# A nanobody against a DUF4157 domain-containing protein

A tyrosine on one of the target's helices is the landmark of this site: all three binding loops (CDRs) of the starting nanobody meet at this one residue. The target is a DUF4157 domain-containing protein. Every structure and binding effect described here is a computed prediction, with no experimental measurement behind it.

Target sequence: MKFKGFLLNVSFLWVEGMAFFPFILLRHKSPDRFLLNHERIHLKQQLELGLILFYIWYLTEYLIRLARYRKHYLAYLHISFEKEAYQNQGDLDYLKTRTFWAFWKYL

Starting nanobody: EVQLVESGGGLVQPGGSLTLSCAASGFTFSDYNMAWYRQAPGKKRELVAFIPGELTPSYMDSVKGRFTISRDNAKNSVYLQMNSLRAEDTAVYYCAASNPFSGEKSWGQGTLVTVSS

Predicted starting complex, target first:
């Protein structure tokens, strides 16, 4: 059974959407379907690693990528979790066939 | 000020092709996610194609294999190559730029694509 997350509208959120298992925090009440799928991919990643390890890993990759690219945007885009999410957000059935630890392929 | 100007729309027969272009100014283009949306009359605006920097683009299911989004950071431009056009692709197409952290989208004026015999 695929858990879709609990949607919370947080109007003061500084980003459009954020996954924090089991919640998806959204700034606007009507997110586009790609954004919603993107955050659901992150919920699965967080479930697999646990919140603490997910965020430690996320930050570590960000810092490594930031050292390499010297630009925040590029560092962000090349984090394995974000690469998986962006490349698959357009496939609304992706989570039905996603393999365990699929983000590993995007390192 | 952010400006997005679409061009390339028009009337085309089913099975035909069009290339939409979007010229961007007023922001650091290479630092933004770019997308094409479309809105048919009386319908909700829907995301057609999304290109996050230099990463692999994503597409809505109905256009996969027919449409290709690309960007040229040197020209501050994003493109939508539309092949094998169908009547259901008739819509006003909008270029959008989004900040990956704020989620606010900047929009162009739109360009009309009509697919009709």
């Amino acid at each position: 059974m695929k858990f879709k997350g609990f949607l919370l509208n947080v109007s003061f959120l500084w980003v459009e959407g954020m996954a924090f298992f089991p919640f998806i925090l959204l700034r606007h009440k009507s997110p586009d379907r790609f954004l919603l799928n993107h955050e659901r991919i992150h919920l699965k990643q967080q479930l697999e690693l646990g919140l603490i390890l997910f965020y430690i890993w996320y930050l570590t990759e960000y810092l490594i990528r930031l050292a390499r690219y010297r630009k925040h945007y590029l560092a962000y885009l090349h984090i394995s979790f974000e690469k998986e999410a962006y490349q698959n957000q357009g496939d609304l059935d992706y989570l039905k066939t996603r393999t365990f630890w699929a983000f590993w392929k995007y390192l | 000020e952010v400006q997005l100007v679409e061009s390339g729309g028009g009337l085309v027969q089913p099975g035909g092709s069009l290339t939409l272009s979007c010229a961007a100014s007023g922001f650091t283009f290479s630092d933004y996610n770019m997308a094409w949306y479309r809105q048919a009359p009386g319908k909700k605006r829907e995301l057609v194609a999304f290109i996050p920097g230099e990463l692999t683009p994503s597409y809505m299911d109905s256009v996969k294999g027919r449409f290709t989004i690309s960007r040229d950071n040197a020209k501050n431009s994003v493109y939508l190559q539309m092949n094998s056009l169908r009547a259901e692709d008739t819509a006003v197409y909008y270029c959008a730029a989004s900040n990956p952290f704020s989620g606010e989208k900047s929009w162009g004026q739109g360009t009309l694509v009509t697919v009709s015999s």

Residues are numbered sequentially along each chain, not by an antibody scheme. The landmark is target Tyr73, and binder Asn33 hydrogen bonds to both it and target Tyr86. Each mutant is made from, and compared with, the best design so far, called the reference. All mutations are in the binder.

## The CDR loops around target Tyr73 and Tyr86

The first mutant combines serine 98 to lysine with phenylalanine 101 to leucine, and the result is a large predicted loss. In the reference CDR3, Ser98 has no steady partner, while Phe101 rests against target His72 and Tyr76. The mutant cannot be placed reliably on the target, so contacts offer no explanation, and neither mutation can be blamed individually.

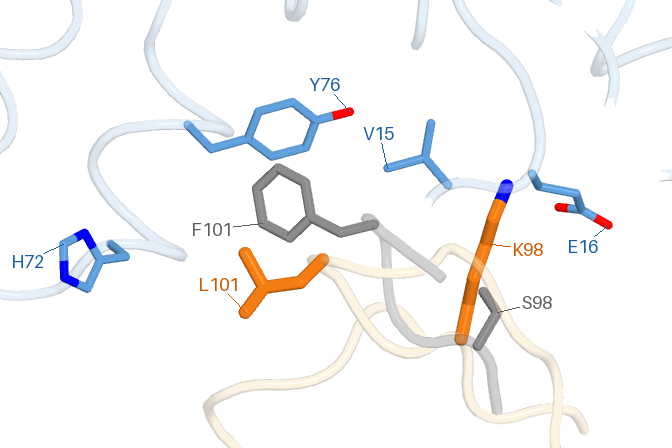
Serine 98 to lysine and phenylalanine 101 to leucine near target Val15, Glu16, His72 and Tyr76, with old side chains gray, new ones orange and target residues blue. Each close-up shows one of several predicted models, with close polar atoms joined by dashes; a bond that most other predictions lack is treated as absent in the text.

Phenylalanine 50 to leucine, in CDR2, is predicted to be neutral. Either side chain lies against target Tyr86, which suggests that an aliphatic group can stand in for the ring. A salt bridge also appears between binder Glu46 and target Arg33, but the starting design remains the reference.

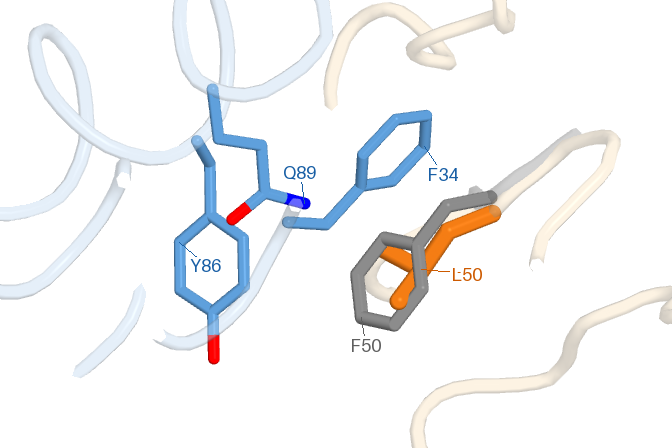
Phenylalanine 50 to leucine, with target Phe34, Tyr86 and Gln89.

Changing proline 52 to tryptophan, proline 100 to tryptophan and glycine 103 to histidine gives a predicted loss. Binder Trp52 reaches beyond target Tyr86 to Leu77, Lys83 and Gln87, and binder Trp100 adds target His72. Where the glycine only grazes the surface, His103 hydrogen bonds to target Tyr76 and Tyr86. However, the nanobody shifts, and its Tyr37 loses a hydrogen bond to target Asp32. The added bulk may win new contacts at the expense of the overall fit.

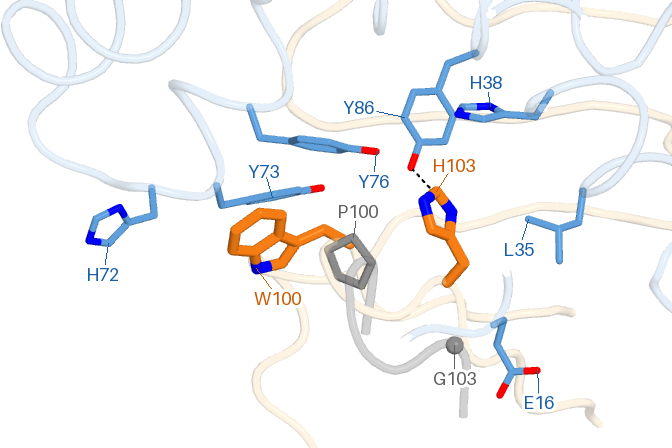
Glycine 103 to histidine and proline 100 to tryptophan, among target residues including Glu16, His72, Tyr76 and Tyr86.

Asparagine 33 to histidine, leucine 55 to valine and serine 58 to threonine are together predicted to be deleterious. Binder His33 keeps the hydrogen bonds to target Tyr73 and Tyr86, and binder Thr58 adds one to the latter's backbone. Yet where leucine touches target Leu77, His78 and Lys83, the shorter valine reaches only Leu77. Lost packing is a plausible cause, though it is not isolated here.

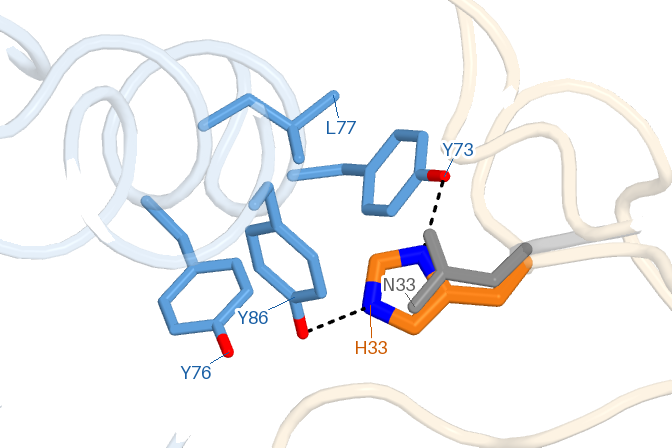
Asparagine 33 to histidine, with target Tyr73, Tyr76, Leu77 and Tyr86.

In CDR1, aspartate 31 to glycine with tyrosine 32 to serine brings a large predicted loss. Both original residues engage target Tyr73, the aspartate by packing and the tyrosine through a backbone hydrogen bond. No dependable arrangement emerges for the mutant. Trimming both side chains might loosen the loop, but there are no new contacts to test that idea against.

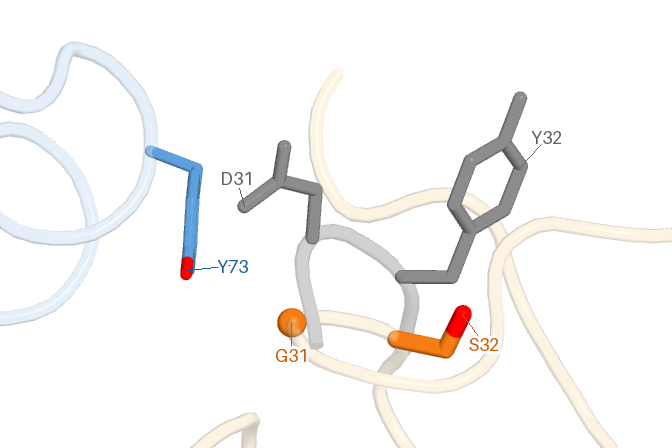
Aspartate 31 to glycine and tyrosine 32 to serine, beside target Tyr73.

Pairing aspartate 31 to tryptophan with serine 102 to tyrosine is predicted to be deleterious. The tryptophan only brushes target Lys71 and Tyr73, giving up the aspartate's packing on Tyr73. Binder Tyr102 finds no lasting partner to replace the serine's backbone hydrogen bond with target Arg27. Aromatic rings generally help when they are buried, and neither of these appears to settle against the target.

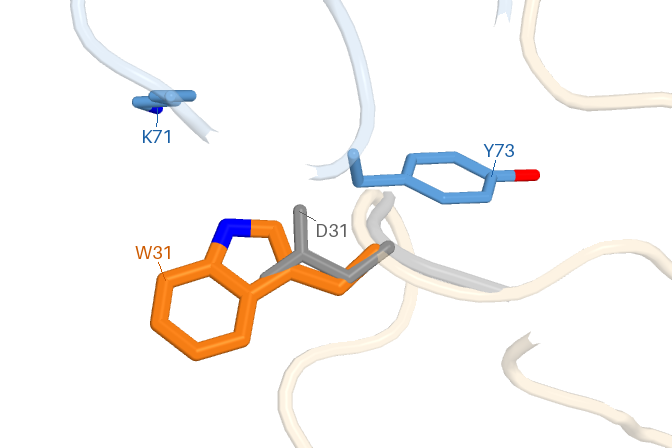
Aspartate 31 to tryptophan, with target Lys71 and Tyr73.

Proline 52 to valine, on its own, yields a predicted loss. Valine keeps the contact with target Tyr86 and adds Leu77, but nearby binder Thr56 stops packing against target Gln87. That contact also disappears in the mutant carrying Trp52, so a bulkier side chain here may disturb the seating of CDR2.

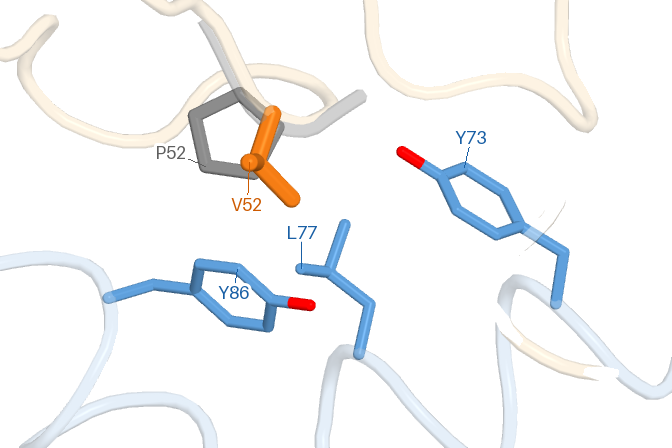
Proline 52 to valine, with target Tyr73, Leu77 and Tyr86.

For asparagine 33 to arginine, glycine 53 to arginine and glycine 103 to alanine, the predicted loss is large. In the reference, binder Asn33 and Gly53 both hydrogen bond to target Tyr73, while binder Gly103 skims target Glu16 and Arg27. The mutant's placement is too uncertain to read. Crowding of the tyrosine by two long, charged side chains is one possibility.

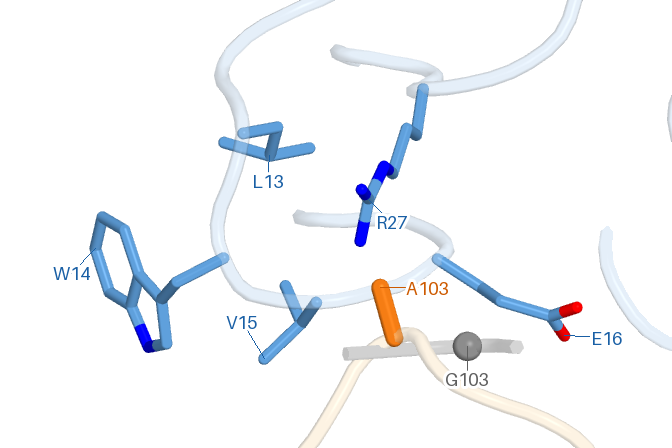
Glycine 103 to alanine, near target Leu13, Trp14, Val15, Glu16 and Arg27.

Phenylalanine 50 to leucine with proline 52 to alanine gives a predicted gain, and this mutant becomes the reference. Binder Leu50 now lies against target Phe34, while the alanine retains the proline's contact with target Tyr86. Binder Thr56 gains a backbone hydrogen bond with target Gln87, binder Ser58 bonds to the backbone of target Tyr86, and binder Glu46 pairs with target Arg33. The leucine and that salt bridge already occur in a neutral mutant, so the gain probably depends on alanine, alone or in concert with leucine. Its small size may let CDR2 settle more closely.

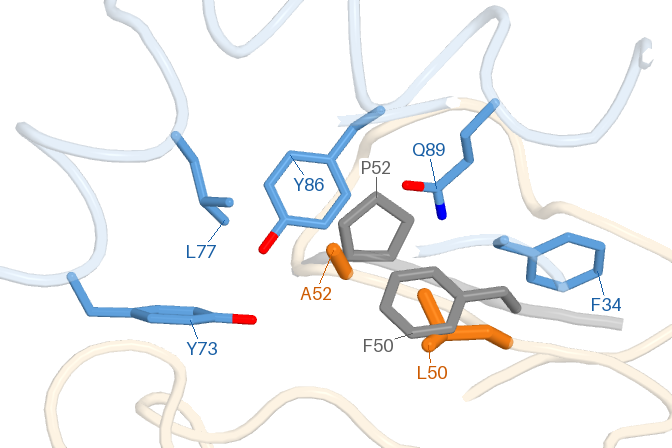
Proline 52 to alanine and phenylalanine 50 to leucine, with target Phe34, Tyr73, Leu77, Tyr86 and Gln89.

## CDR3 near target Arg27 and Tyr76, CDR2 near target Gln87

Glycine 103 to aspartate is predicted to be neutral and is not retained. In the current reference, the glycine makes a backbone hydrogen bond with target Arg27. Aspartate could in principle form a salt bridge with arginine, but here it makes only glancing contact: neighbouring opposite charges do not necessarily pair.

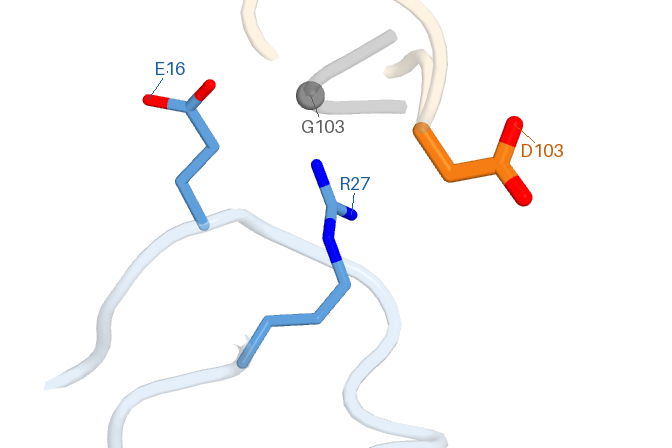
Glycine 103 to aspartate, with target Glu16 and Arg27.

Tyrosine 32 to methionine, phenylalanine 101 to histidine and serine 102 to aspartate leave predicted binding about the same, so the reference stands. Binder positions 32 and 102 keep their backbone hydrogen bonds with target Tyr73 and Arg27, respectively, which may explain the tolerance. Binder His101 holds on to target Tyr76 but lacks the phenylalanine's contacts with His72 and Tyr73.

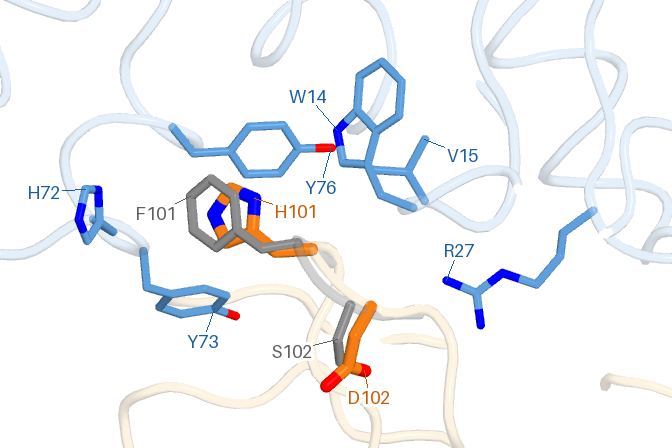
Phenylalanine 101 to histidine and serine 102 to aspartate, near target residues including Arg27, His72, Tyr73 and Tyr76.

Proline 100 to alanine produces no clear predicted change, and proline stays. Alanine sits against the same target rings, Tyr73 and Tyr76, although binder Gly103 loses its bond with target Arg27. A small nonpolar group seems sufficient here, even without proline's rigidity.

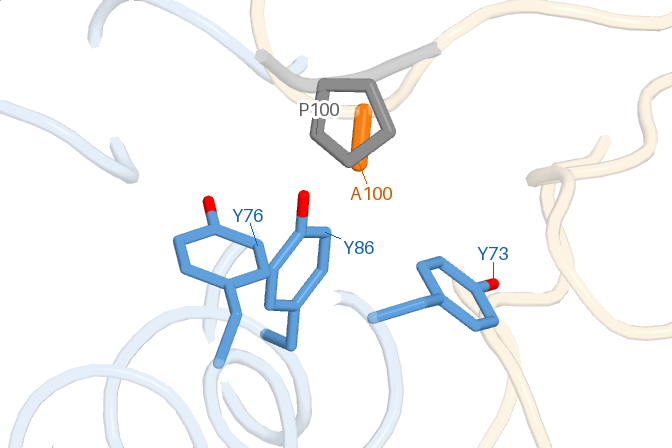
Proline 100 to alanine, with target Tyr73, Tyr76 and Tyr86.

In CDR2, threonine 56 to alanine is predicted to be neutral and is not carried forward. Both the packing and the backbone hydrogen bond with target Gln87 survive, suggesting that the threonine hydroxyl contributes little.

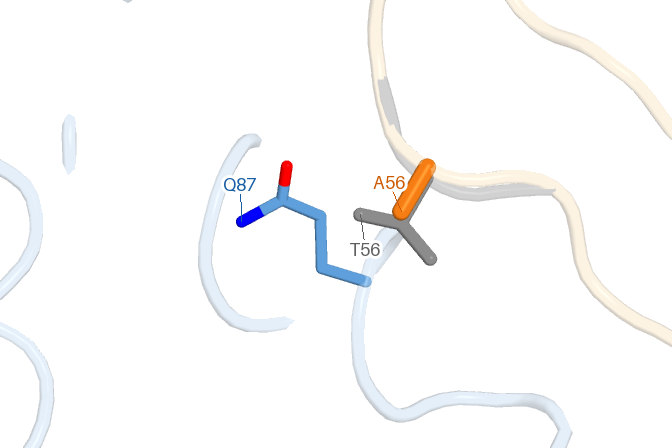
Threonine 56 to alanine, beside target Gln87.

Combining glycine 53 to glutamate, leucine 55 to phenylalanine and phenylalanine 101 to valine gives neither a predicted gain nor a loss, leaving the reference unchanged. Binder Glu53 preserves the backbone bond with target Tyr73, and binder Phe55 covers target Leu77, Lys83, Tyr86 and Gln87 as leucine does. The valine gives up target Tyr73 but adds a backbone bond with target Trp14. Binder Thr56, Ser58 and Ser102 lose contacts, so opposing effects may cancel.

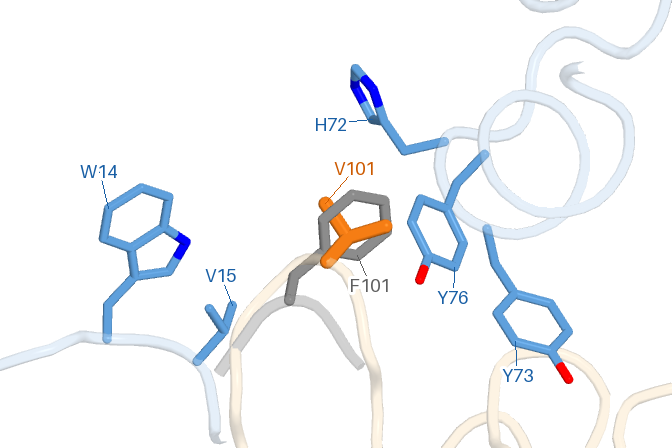
Phenylalanine 101 to valine, with target Trp14, Val15, His72, Tyr73 and Tyr76.

Phenylalanine 101 to leucine, by itself, is predicted to be beneficial and enters the reference. Leucine stays against target His72 and Tyr76 but no longer touches Tyr73, and binder Ser102 loses its bond with target Arg27. These contacts do not explain the gain. Leucine may simply fit better, although the histidine and valine comparisons are blurred by their accompanying mutations.

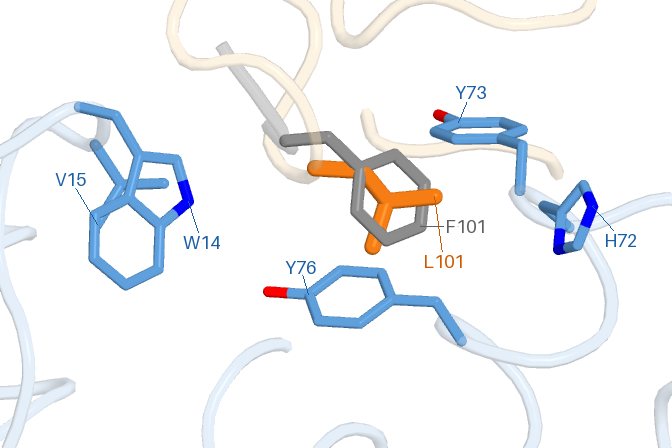
Phenylalanine 101 to leucine, with target Trp14, Val15, His72, Tyr73 and Tyr76.

Tyrosine 32 to phenylalanine, serine 98 to lysine and asparagine 99 to glutamate bring a predicted gain, and all three are carried forward. Unlike the serine, binder Lys98 reaches the target, forming salt bridges with its Glu16 and Asp32. Binder Phe32 keeps the backbone bond with target Tyr73, and position 99 still has no steady partner. Among other adjustments, binder Leu101 leaves target His72 and bonds backbone to backbone with target Glu16.

A positive charge between two carboxylates is the likeliest explanation, but no mutant isolates it. Notice that Lys98 and Leu101 are the very pair that gives a large predicted loss in the starting nanobody. The effect of a mutation can depend heavily on the surrounding sequence.

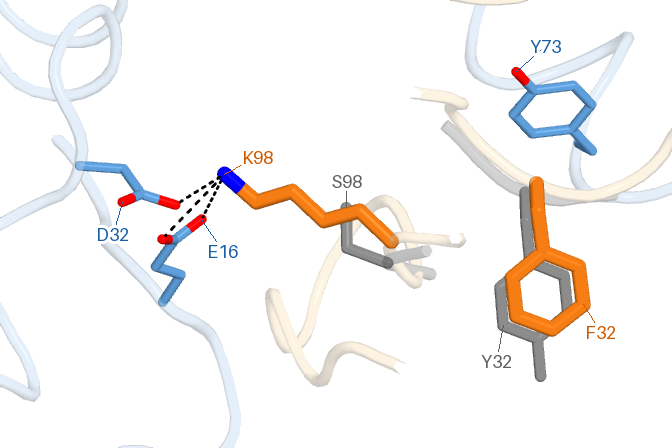
Tyrosine 32 to phenylalanine and serine 98 to lysine, with target Glu16, Asp32 and Tyr73.

## CDR1 and CDR2 beside target Leu77

Serine 30 to glycine with asparagine 33 to tyrosine is predicted to be strongly deleterious. Binder position 30 loses only a marginal contact with target Tyr73. The new tyrosine packs against target Leu77 and Tyr86 and still bonds to Tyr86, but the hydrogen bonds from binder positions 32 and 33 to target Tyr73 vanish. A new one from binder Asp31 apparently cannot compensate. This points to position 33, though the glycine may contribute.

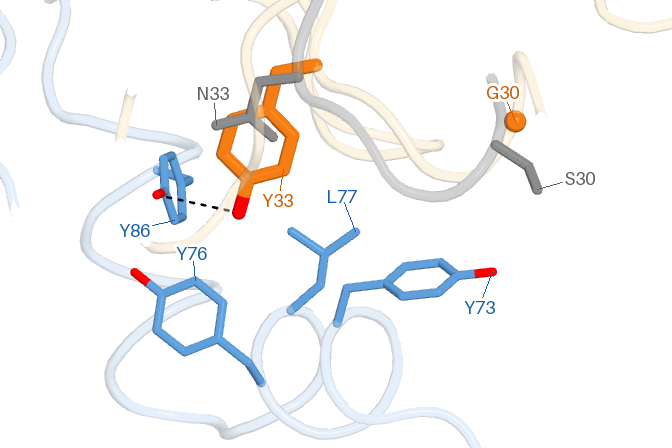
Asparagine 33 to tyrosine and serine 30 to glycine, with target Tyr73, Tyr76, Leu77 and Tyr86.

Leucine 55 to tyrosine causes a large predicted loss. Tyrosine still covers target Leu77, Lys83 and Tyr86, and adds a hydrogen bond to the Leu77 backbone. Neither it nor binder Thr56 now packs against target Gln87, although the threonine gains a hydrogen bond there. Since phenylalanine is tolerated in an earlier combination, the hydroxyl is a more likely problem than the ring, perhaps through its extra length or the cost of burying it. The contacts alone do not account for so large an effect.

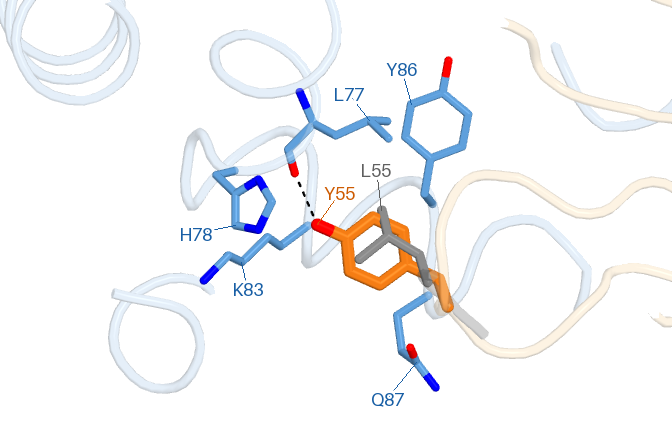
Leucine 55 to tyrosine, with target Leu77, His78, Lys83, Tyr86 and Gln87.

## The whole interface

The best design overall carries tyrosine 32 to phenylalanine, phenylalanine 50 to leucine, proline 52 to alanine, serine 98 to lysine, asparagine 99 to glutamate and phenylalanine 101 to leucine. It shows a large predicted gain over the start, and its interface is modelled with confidence.

Final nanobody: EVQLVESGGGLVQPGGSLTLSCAASGFTFSDFNMAWYRQAPGKKRELVALIAGELTPSYMDSVKGRFTISRDNAKNSVYLQMNSLRAEDTAVYYCAAKEPLSGEKSWGQGTLVTVSS

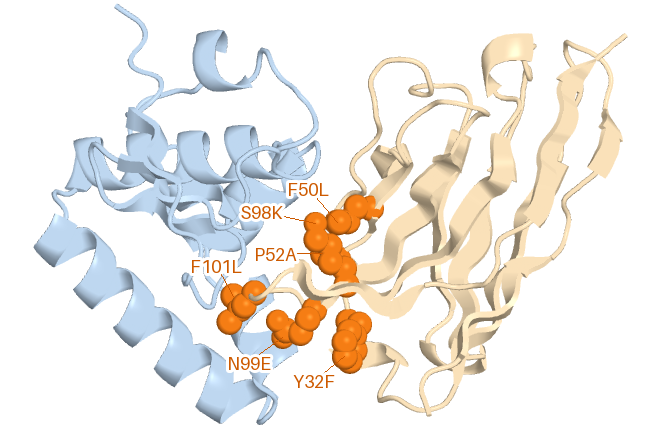
The final complex, with the target pale blue, the binder pale orange and side chains that differ from the start as orange spheres.

The predictions favor a binder that meets the target's tyrosines with compact side chains. At the centre, binder Asn33 links target Tyr73 and Tyr86, supported by backbone bonds at binder positions 32 and 53. Alanine suits binder position 52, alongside leucine at 50, and either proline or alanine serves at 100. Leucine is favored at binder position 101, against target Tyr76, and fits well at 55, across target Leu77, Lys83, Tyr86 and Gln87. Around this core, the best model pairs opposite charges: binder Lys98 with target Glu16 and Asp32, binder Glu46 with target Arg33, and binder Glu104 with target Arg27.

The predictions argue most directly against valine at binder position 52 and tyrosine at 55. On the weaker evidence of combined mutations, they also discourage replacing binder Asp31 or Asn33, shortening Leu55, and loading the loops with large aromatic rings merely to add contacts.